Researcher: The starting design is an 88-residue minibinder against lipoprotein LppV from Gordonia.

Target: MSALLVVGVLVSGCSTVNQATFGPTEEVSAERIAELNGQLRELPSLEATLEEYRAMRASLAEHIEAIAPGVRFHSTMDPKDHYPDHRRSCSGEWLNTEGLSVDLAMWVSDVPIGEEAWPKAVAIVRTAARDRGIVHESAVKSVPGDREVRFSNSRNATIDLSSLKAAVLSVRTPCRLPEGPAVPTPPASQPRSPVTGES

Binder: DDDDDDDDSDWRRLYIRRYMLDYFSDELNFEDPDSSYYQEIVELVDKGDFDGLLPVFEKIAKDDDFDEEEYRKKFEAVMKKAIELLQQ

A model of the two together, with the target as the first chain:
């Protein structure tokens, strides 16, 4: 026991050294990337997923409009914005895979979601999100007249609903493999566009 | 003074807020949207204090050991885009 200082140092040294460095930043190996790409091959394609998420966005908009007086979602097609559906690299552990994600064109309502309707609108979004495994919910802003909720998961899927003097619905697909190498010519999901008159 | 322009500014402000949150979570790989970083970003964007985002950015970079130069280039591009959207 006179060597207890040596024993104490031994115990502290092992744990402290690893925690102090947090270990090396874990690089995603070529083998892990191949495994992740294999997982993506067993999931619906990016194009099939995009079709599903466009339908979900339309359904969310329809249900929210039904319970929020005056709310009418439409796309913004201001030439200066130029944000149609946008393909992007996946993020997180999916970053270096062959997968892509799509940020759908944002939908806007010139009328905000009123305070009485807000909890109902959130519940509508929460149900659609949970049905798709998008279970992390964050109250980004929770002040009367300035509300935002964000649903997300580790596969890059996101649904964001916000309301201030306007309301905004934004959707991102999970990480999925495209069916082909070419950038898809947009199968324009039909925007709901009372401002543009769809004309 | 034309207060009616606030409606167009409001959806752009909401877009920019989400765009900045997306940038920080996606490009910097921090994973907790309930973190104090999210609230700092939201408060700074709501004030239009984009210069104040640099210290938040630097804190995240230290915590996550990102390449500072690549990270700075991405941050400057995001800032420029956000400023352009506010000036519409």
């Amino acid at each position: 026991m006179s060597a207890l200082l040596v024993v104490g140092v031994l115990v502290s040294g092992c744990s402290t050294v690893n925690q102090a460095t947090f270990g090396p930043t874990e690089e995603v190996s070529a083998e892990r990337i191949a495994e992740l790409n294999g997982q993506l091959r067993e999931l619906p394609s990016l194009e099939a997923t995009l079709e599903e998420y466009r339908a979900m966005r339309a359904s969310l908009a329809e249900h929210i409009e039904a319970i929020a007086p005056g709310v009418r979602f439409h796309s913004t097609m201001d030439p200066k914005d130029h944000y149609p559906d946008h393909r992007r690299s996946c993020s997180g552990e999916w970053l270096n895979t062959e997968g892509l994600s799509v940020d759908l064109a944002m939908w806007v309502s010139d009328v905000p979601i009123g305070e009485e309707a807000w909890p109902k609108a959130v519940a509508i979004v929460r149900t659609a999100a949970r049905d798709r495994g998008i279970v992390h919910e964050s109250a980004v802003k929770s002040v009367p007249g300035d509300r935002e909720v964000r649903f997300s998961n580790s596969r890059n899927a996101t649904i964001d609903l916000s309301s201030l003097k306007a309301a905004v619905l934004s959707v991102r697909t999970p990480c999925r493999l495209p069916e082909g190498p070419a950038v898809p010519t947009p199968p324009a999901s039909q925007p709901r566009s009372p401002v543009t008159g769809e004309s | 003074d034309d207060d009616d322009d606030d409606d167009d500014s409001d959806w752009r402000r909401l877009y920019i807020r989400r765009y900045m949150l997306d940038y920080f979570s996606d490009e910097l790989n921090f994973e907790d949207p309930d973190s104090s970083y999210y609230q700092e970003i939201v408060e700074l964007v709501d004030k239009g204090d984009f210069d104040g985002l640099l210290p938040v950015f630097e804190k995240i970079a230290k915590d996550d050991d990102f390449d500072e130069e690549e990270y700075r280039k991405k941050f400057e591009a995001v800032m420029k885009k956000a400023i352009e959207l506010l000036q519409q």

How does it sit?

Modeller: Its first helix lies across the target's strands. Binder Trp11, Leu14 and Tyr15 provide hydrophobic contacts, Arg17 and Arg18 meet target carboxylates, and Asp22 and Asp26 meet target arginines. All structures and binding changes here are computed, with none confirmed by measurement.

Researcher: Binder Arg17 pairs with target Asp146 and Glu148, Arg18 with target Asp160, and Asp26 with target Arg88 and Arg172. Does R17H/R18N/D26E make it stick better?

Modeller: No, predicted binding is far worse. No reliable pose emerges, plausibly because several salt bridges are disturbed together.

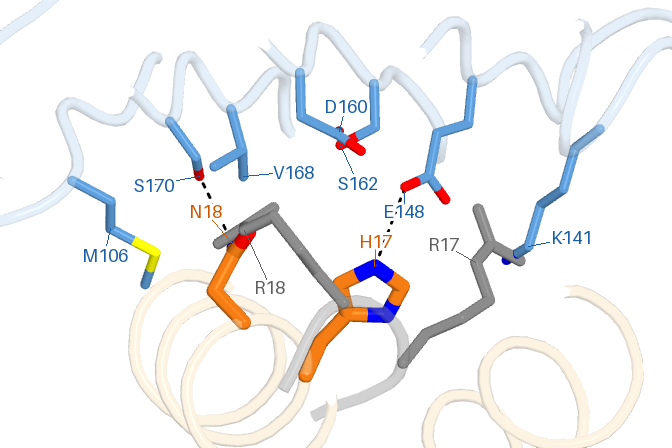
R18N and R17H, with old side chains gray, new ones orange and target residues blue, including Glu148 and Asp160. Dashes in these pictures mark polar contacts in a single prediction; only those that persist from model to model count as bonds in the text.

Researcher: Is D10F/R17H an upgrade or a downgrade? Binder Asp10 hydrogen-bonds to target Lys165's backbone.

Modeller: A large predicted downgrade, with no dependable placement. Losing that bond or Arg17's charge could be responsible.

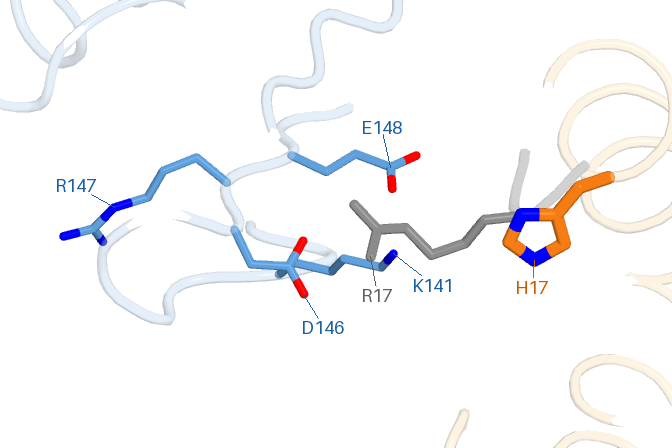
R17H near target Lys141, Asp146 and Glu148.

Researcher: Is D7Q/W11N/R18L likely to be harmful? Binder Asp7 has no steady partner, while Trp11 touches target Met106 and Val108.

Modeller: Yes, it is predicted to be very harmful. The pose becomes uncertain, perhaps because hydrophobic contact and Arg18's salt bridge both go.

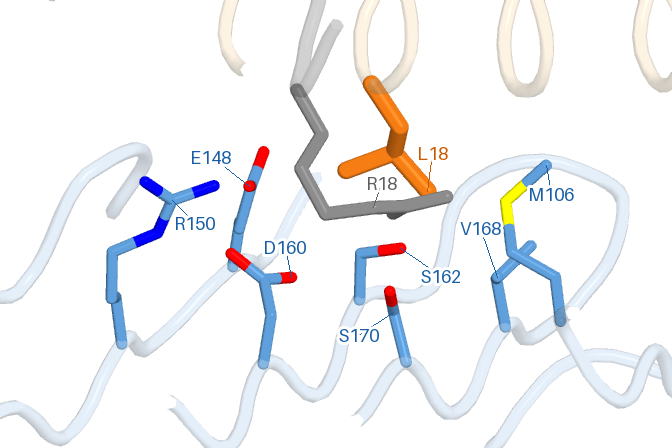
R18L near target Asp160 and Ser170.

Researcher: Should R18K/Y38L bind worse than the parent sequence? Binder Arg18 bonds to target Asp160 and Ser170, and Tyr38, in helix 2, grazes target Arg150.

Modeller: No, it is predicted to bind better and becomes the parent sequence. Lys18 touches the same partners without those bonds, and Leu38 grazes target Ser138. The pose shifts, but these contacts don't explain the gain.

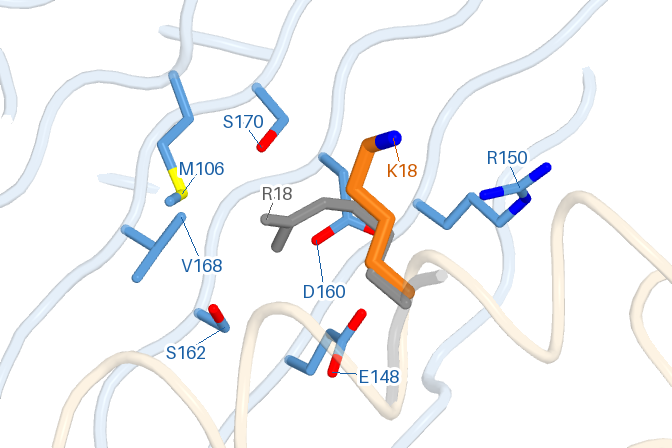
R18K near target Asp160 and Ser170.

Researcher: Could D3K/R12E/E27L cost some grip? Binder Asp3 has no steady contact, Arg12 pairs with target Asp81, and Glu27 brushes target Gly23 and Pro24.

Modeller: Yes, the modelled grip loosens. None of the new residues holds a contact. Putting an acid near target Asp81 may contribute, though that replacement isn't isolated.

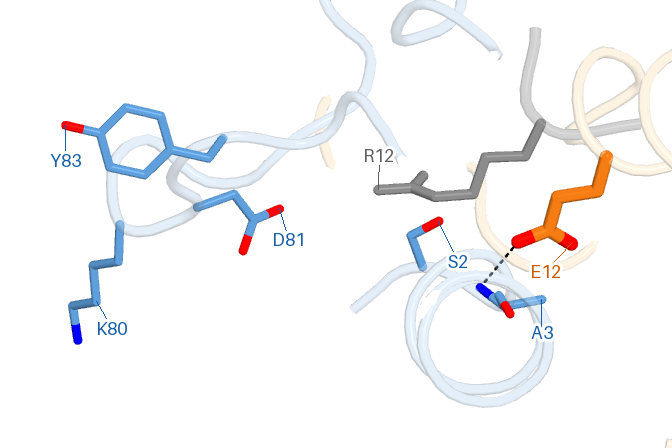
R12E near target Asp81 and Tyr83.

Researcher: Should I prioritize D26N? Binder Asp26 bridges target Arg88 and Arg172 and hydrogen-bonds to target Ser91.

Modeller: No, predicted binding falls sharply. Asn26 only skims target Ser91 and Arg172. Asparagine is similar in size but neutral, suggesting that this arginine pair needs a negative partner.

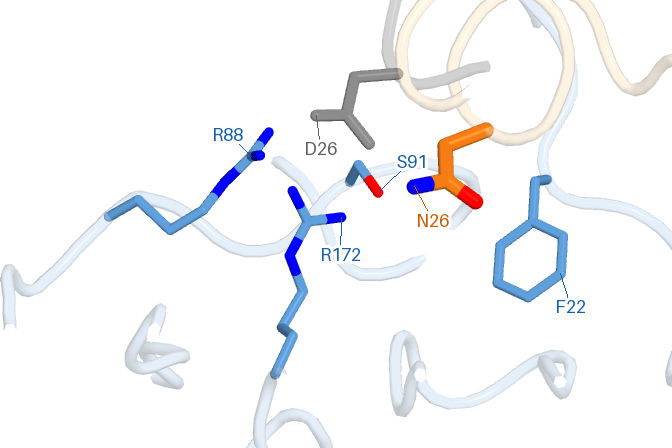
D26N near target Arg88, Ser91 and Arg172.

Researcher: Binder Trp11 rests against target Tyr83, Met106 and Val108, and Leu14 against target Leu164 and Val168. Does W11Y/L14S improve binding?

Modeller: No, computed binding is much worse, without a credible pose. Both side chains shrink and become more polar, probably leaving this hydrophobic patch poorly covered.

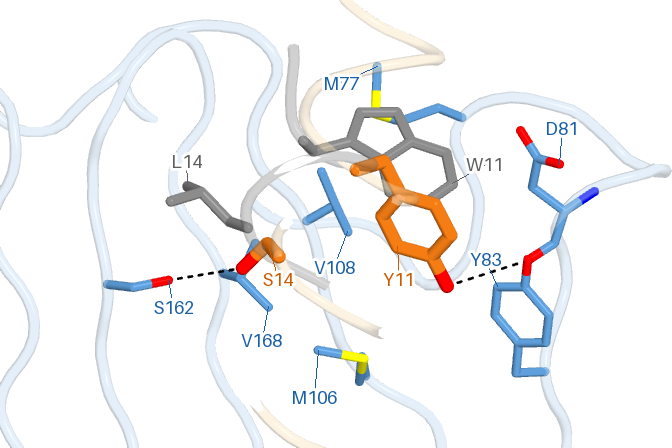
W11Y and L14S near target Met106, Val108 and Val168.

Researcher: Binder Asp10 touches target Lys165, Arg12 pairs with target Asp81, and loop residue Phe66 meets target Pro24. Is D10E/R12D/F66K a step up or down?

Modeller: A long step down in the predictions, with placement unresolved. Charge reversal and lost aromatic contact are both possible causes.

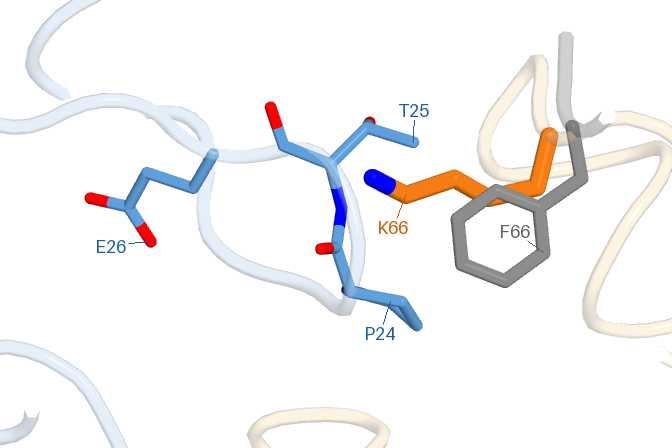
F66K, laid onto the earlier pose, near target Pro24, Thr25 and Glu26.

Researcher: Is D3N/Y15Q likely to hurt? Binder Asp3 lacks a steady partner, and Tyr15 lies against target Tyr83 and Met106.

Modeller: Yes, it is expected to hurt. Asn3 stays free and Gln15 keeps both neighbours, but an amide presumably suits them less than a ring does.

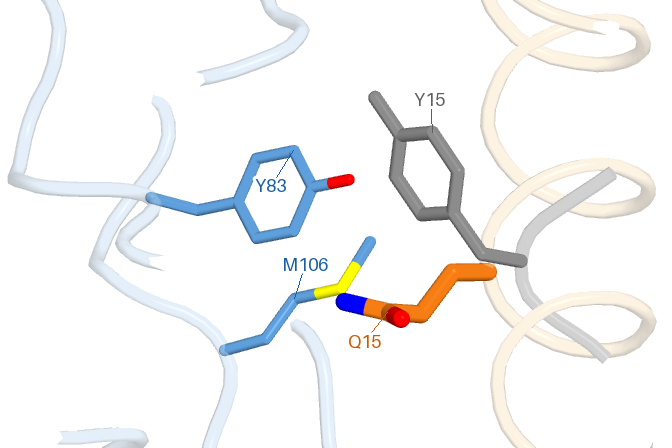
Y15Q near target Tyr83 and Met106.

Researcher: Binder Lys18 touches target Asp160 and Ser170, while Leu28 brushes target Gly23. Should K18L/L28Y fall below the parent sequence?

Modeller: Yes, predicted binding is worse. Leu18 keeps those neighbours, and Tyr28 has no steady contact. Removing a positive charge beside target Asp160 may matter, but so may changing position 28.

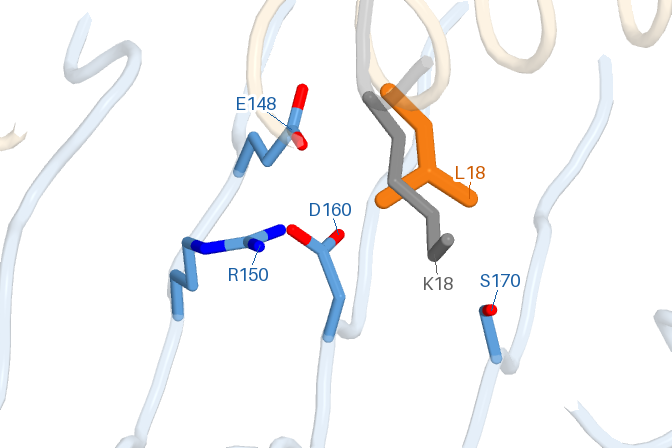
K18L near target Asp160 and Ser170.

Researcher: Could R17N loosen the hold? Binder Arg17 lies beside target Lys141 while bridging target Asp146 and Glu148.

Modeller: Yes, the predicted hold loosens greatly, and no trustworthy pose remains. A short, neutral amide probably cannot satisfy the two acids.

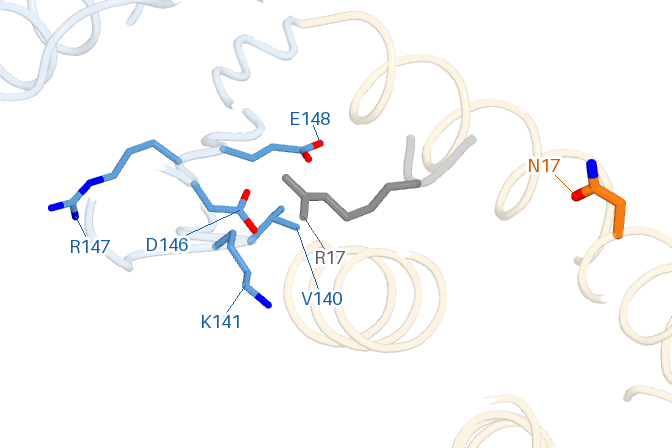
R17N, laid onto the earlier pose, near target Lys141, Asp146 and Glu148.

Researcher: Does L21D/S25H deserve priority? In helix 1, binder Leu21 contacts target Val140, and Ser25 just reaches target Arg150.

Modeller: No, computed binding drops steeply, with no clear placement. A carboxylate beside valine would be costly to bury, and histidine might crowd the arginine.

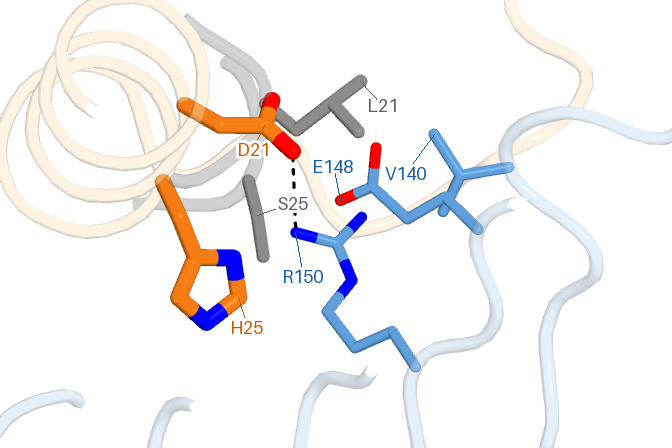
L21D and S25H near target Val140, Glu148 and Arg150.

Researcher: Binder Leu28 only grazes target Gly23. Does L28I help it stick?

Modeller: No, predicted binding is far worse and the pose uncertain. So faint a contact doesn't explain this, though isoleucine's branching near the backbone might disturb the helix.

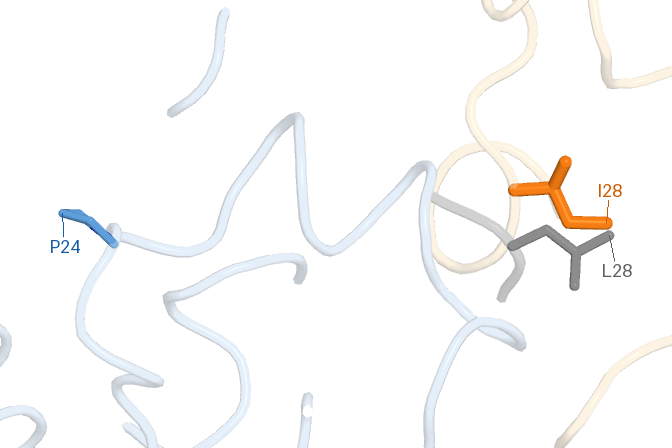
L28I near target Pro24.

Researcher: Binder Asp32, in a loop, has no steady target contact. Is D32N an upgrade or a downgrade?

Modeller: A predicted upgrade, which becomes the parent sequence. Asn32 meets target His136. In the shifted pose, binder Ser35 hydrogen-bonds to target Ala139's backbone and binder Leu38 reaches target Val140, although some other contacts go. Removing the charge may let the loop settle closer.

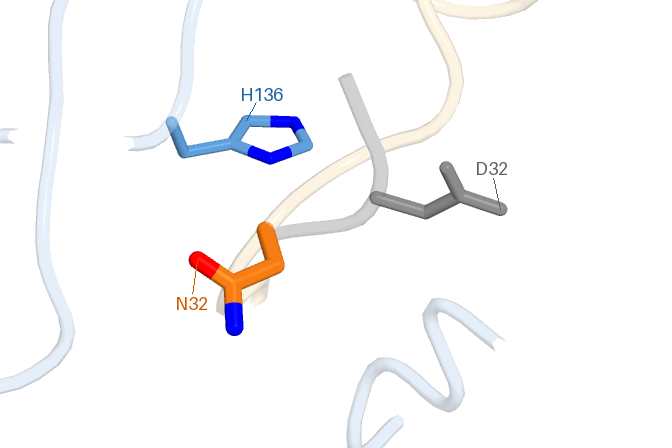
D32N near target His136.

Researcher: Is D7P/D10S/W11I likely to do harm? Binder Asp7 is free, Asp10 touches target Leu164 and Lys165, and Trp11 spans a target patch including Tyr83, Met106 and Val108.

Modeller: No, it is predicted to help and becomes the parent sequence. Pro7 meets target Asp110, Ser10 hydrogen-bonds to target Lys165's backbone, and Ile11 touches target Val108 and Ala166. Binder Arg12 loses its salt bridge. The helix's beginning may fit this target loop better, but no single replacement can take the credit.

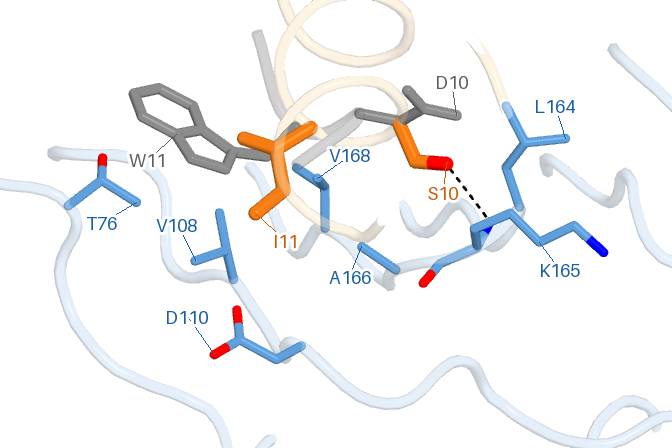
W11I and D10S near target Val108, Lys165 and Ala166.

Researcher: Binder Leu14 sits against target Ser162, Leu164 and Val168, and Tyr15 against target Met106. Should L14F/Y15Q bind worse than the parent sequence?

Modeller: Yes, worse by prediction. Gln15 touches target Tyr83 and Met106, while Phe14 leaves target Leu164 and reaches target Glu148 and Asp160, probably poor surroundings for a nonpolar ring.

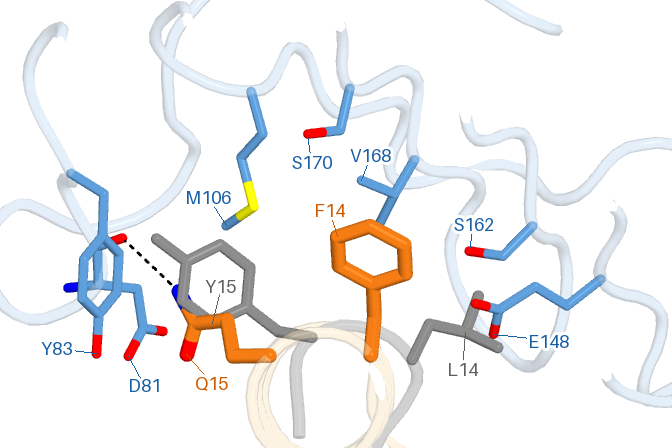
L14F and Y15Q near target Tyr83, Met106 and Val168.

Researcher: Could Y19F/S35E weaken the grip? Binder Tyr19 has no steady partner, and Ser35 bonds to target Ala139's backbone.

Modeller: No, the modelled grip is about the same, so the parent sequence stays. Phe19 remains free, while Glu35 keeps the bond and touches target Ser138. Preserving that bond may explain the tolerance.

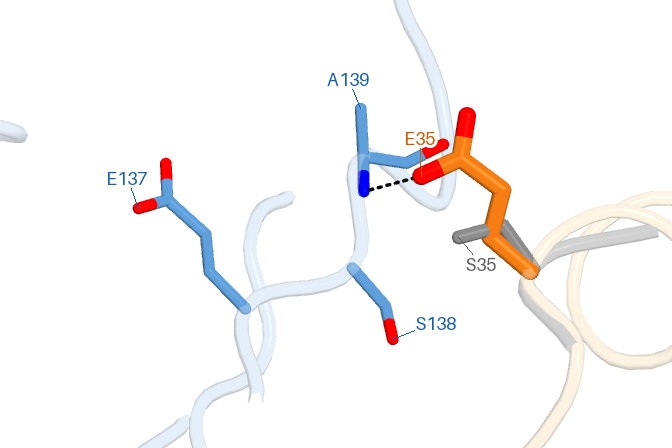
S35E, with the old binder laid onto the new pose, near target Ser138 and Ala139.

Researcher: Should I prioritize L14F alone, replacing the leucine beside target Leu164 and Val168?

Modeller: No, predicted binding falls a long way. Phe14 again reaches the target's acids, and binder Asp26 loses its bridge to target Arg172. The ring may push the helix out of position despite touching more residues. The contacts don't settle why the loss is smaller alongside Y15Q.

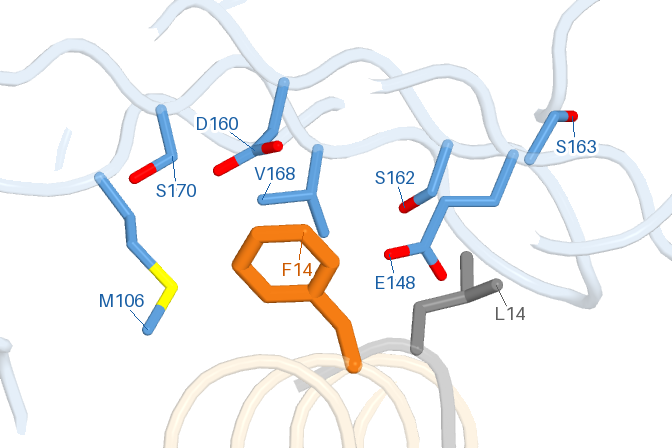
L14F near target Glu148, Asp160 and Val168.

Researcher: Which design is best overall?

Modeller: The one carrying D7P/D10S/W11I/R18K/D32N/Y38L. It is predicted to bind far better than the start, with a confidently modelled interface.

Final sequence: DDDDDDPDSSIRRLYIRKYMLDYFSDELNFENPDSSYLQEIVELVDKGDFDGLLPVFEKIAKDDDFDEEEYRKKFEAVMKKAIELLQQ

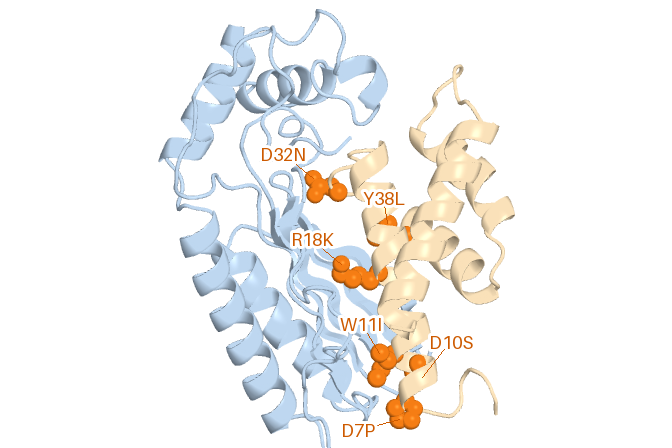
The final complex, with the target pale blue, the binder pale orange and side chains that differ from the start as orange spheres.

Researcher: What does this target want from a binder?

Modeller: The predictions favor a helix with matched charges: binder Arg17 for target Asp146 and Glu148, and binder Asp26 for target Arg88 and Arg172. Single replacements support both. Binder Asp22 also pairs with target arginines, though it is never varied.

On the binder's hydrophobic side, they favor leucine at 14 and, on evidence from combined replacements, Tyr15 and Leu21. Binder Ile11 does well alongside Pro7 and Ser10, as does Lys18 alongside Leu38. Neutral Asn32 is preferred to aspartate near target His136.

They disfavor neutralizing binder positions 17 or 26, phenylalanine at 14 and isoleucine at 28. Less certainly, they also argue against polar replacements at 14, 15 and 21 and against losing the positive charge at 18.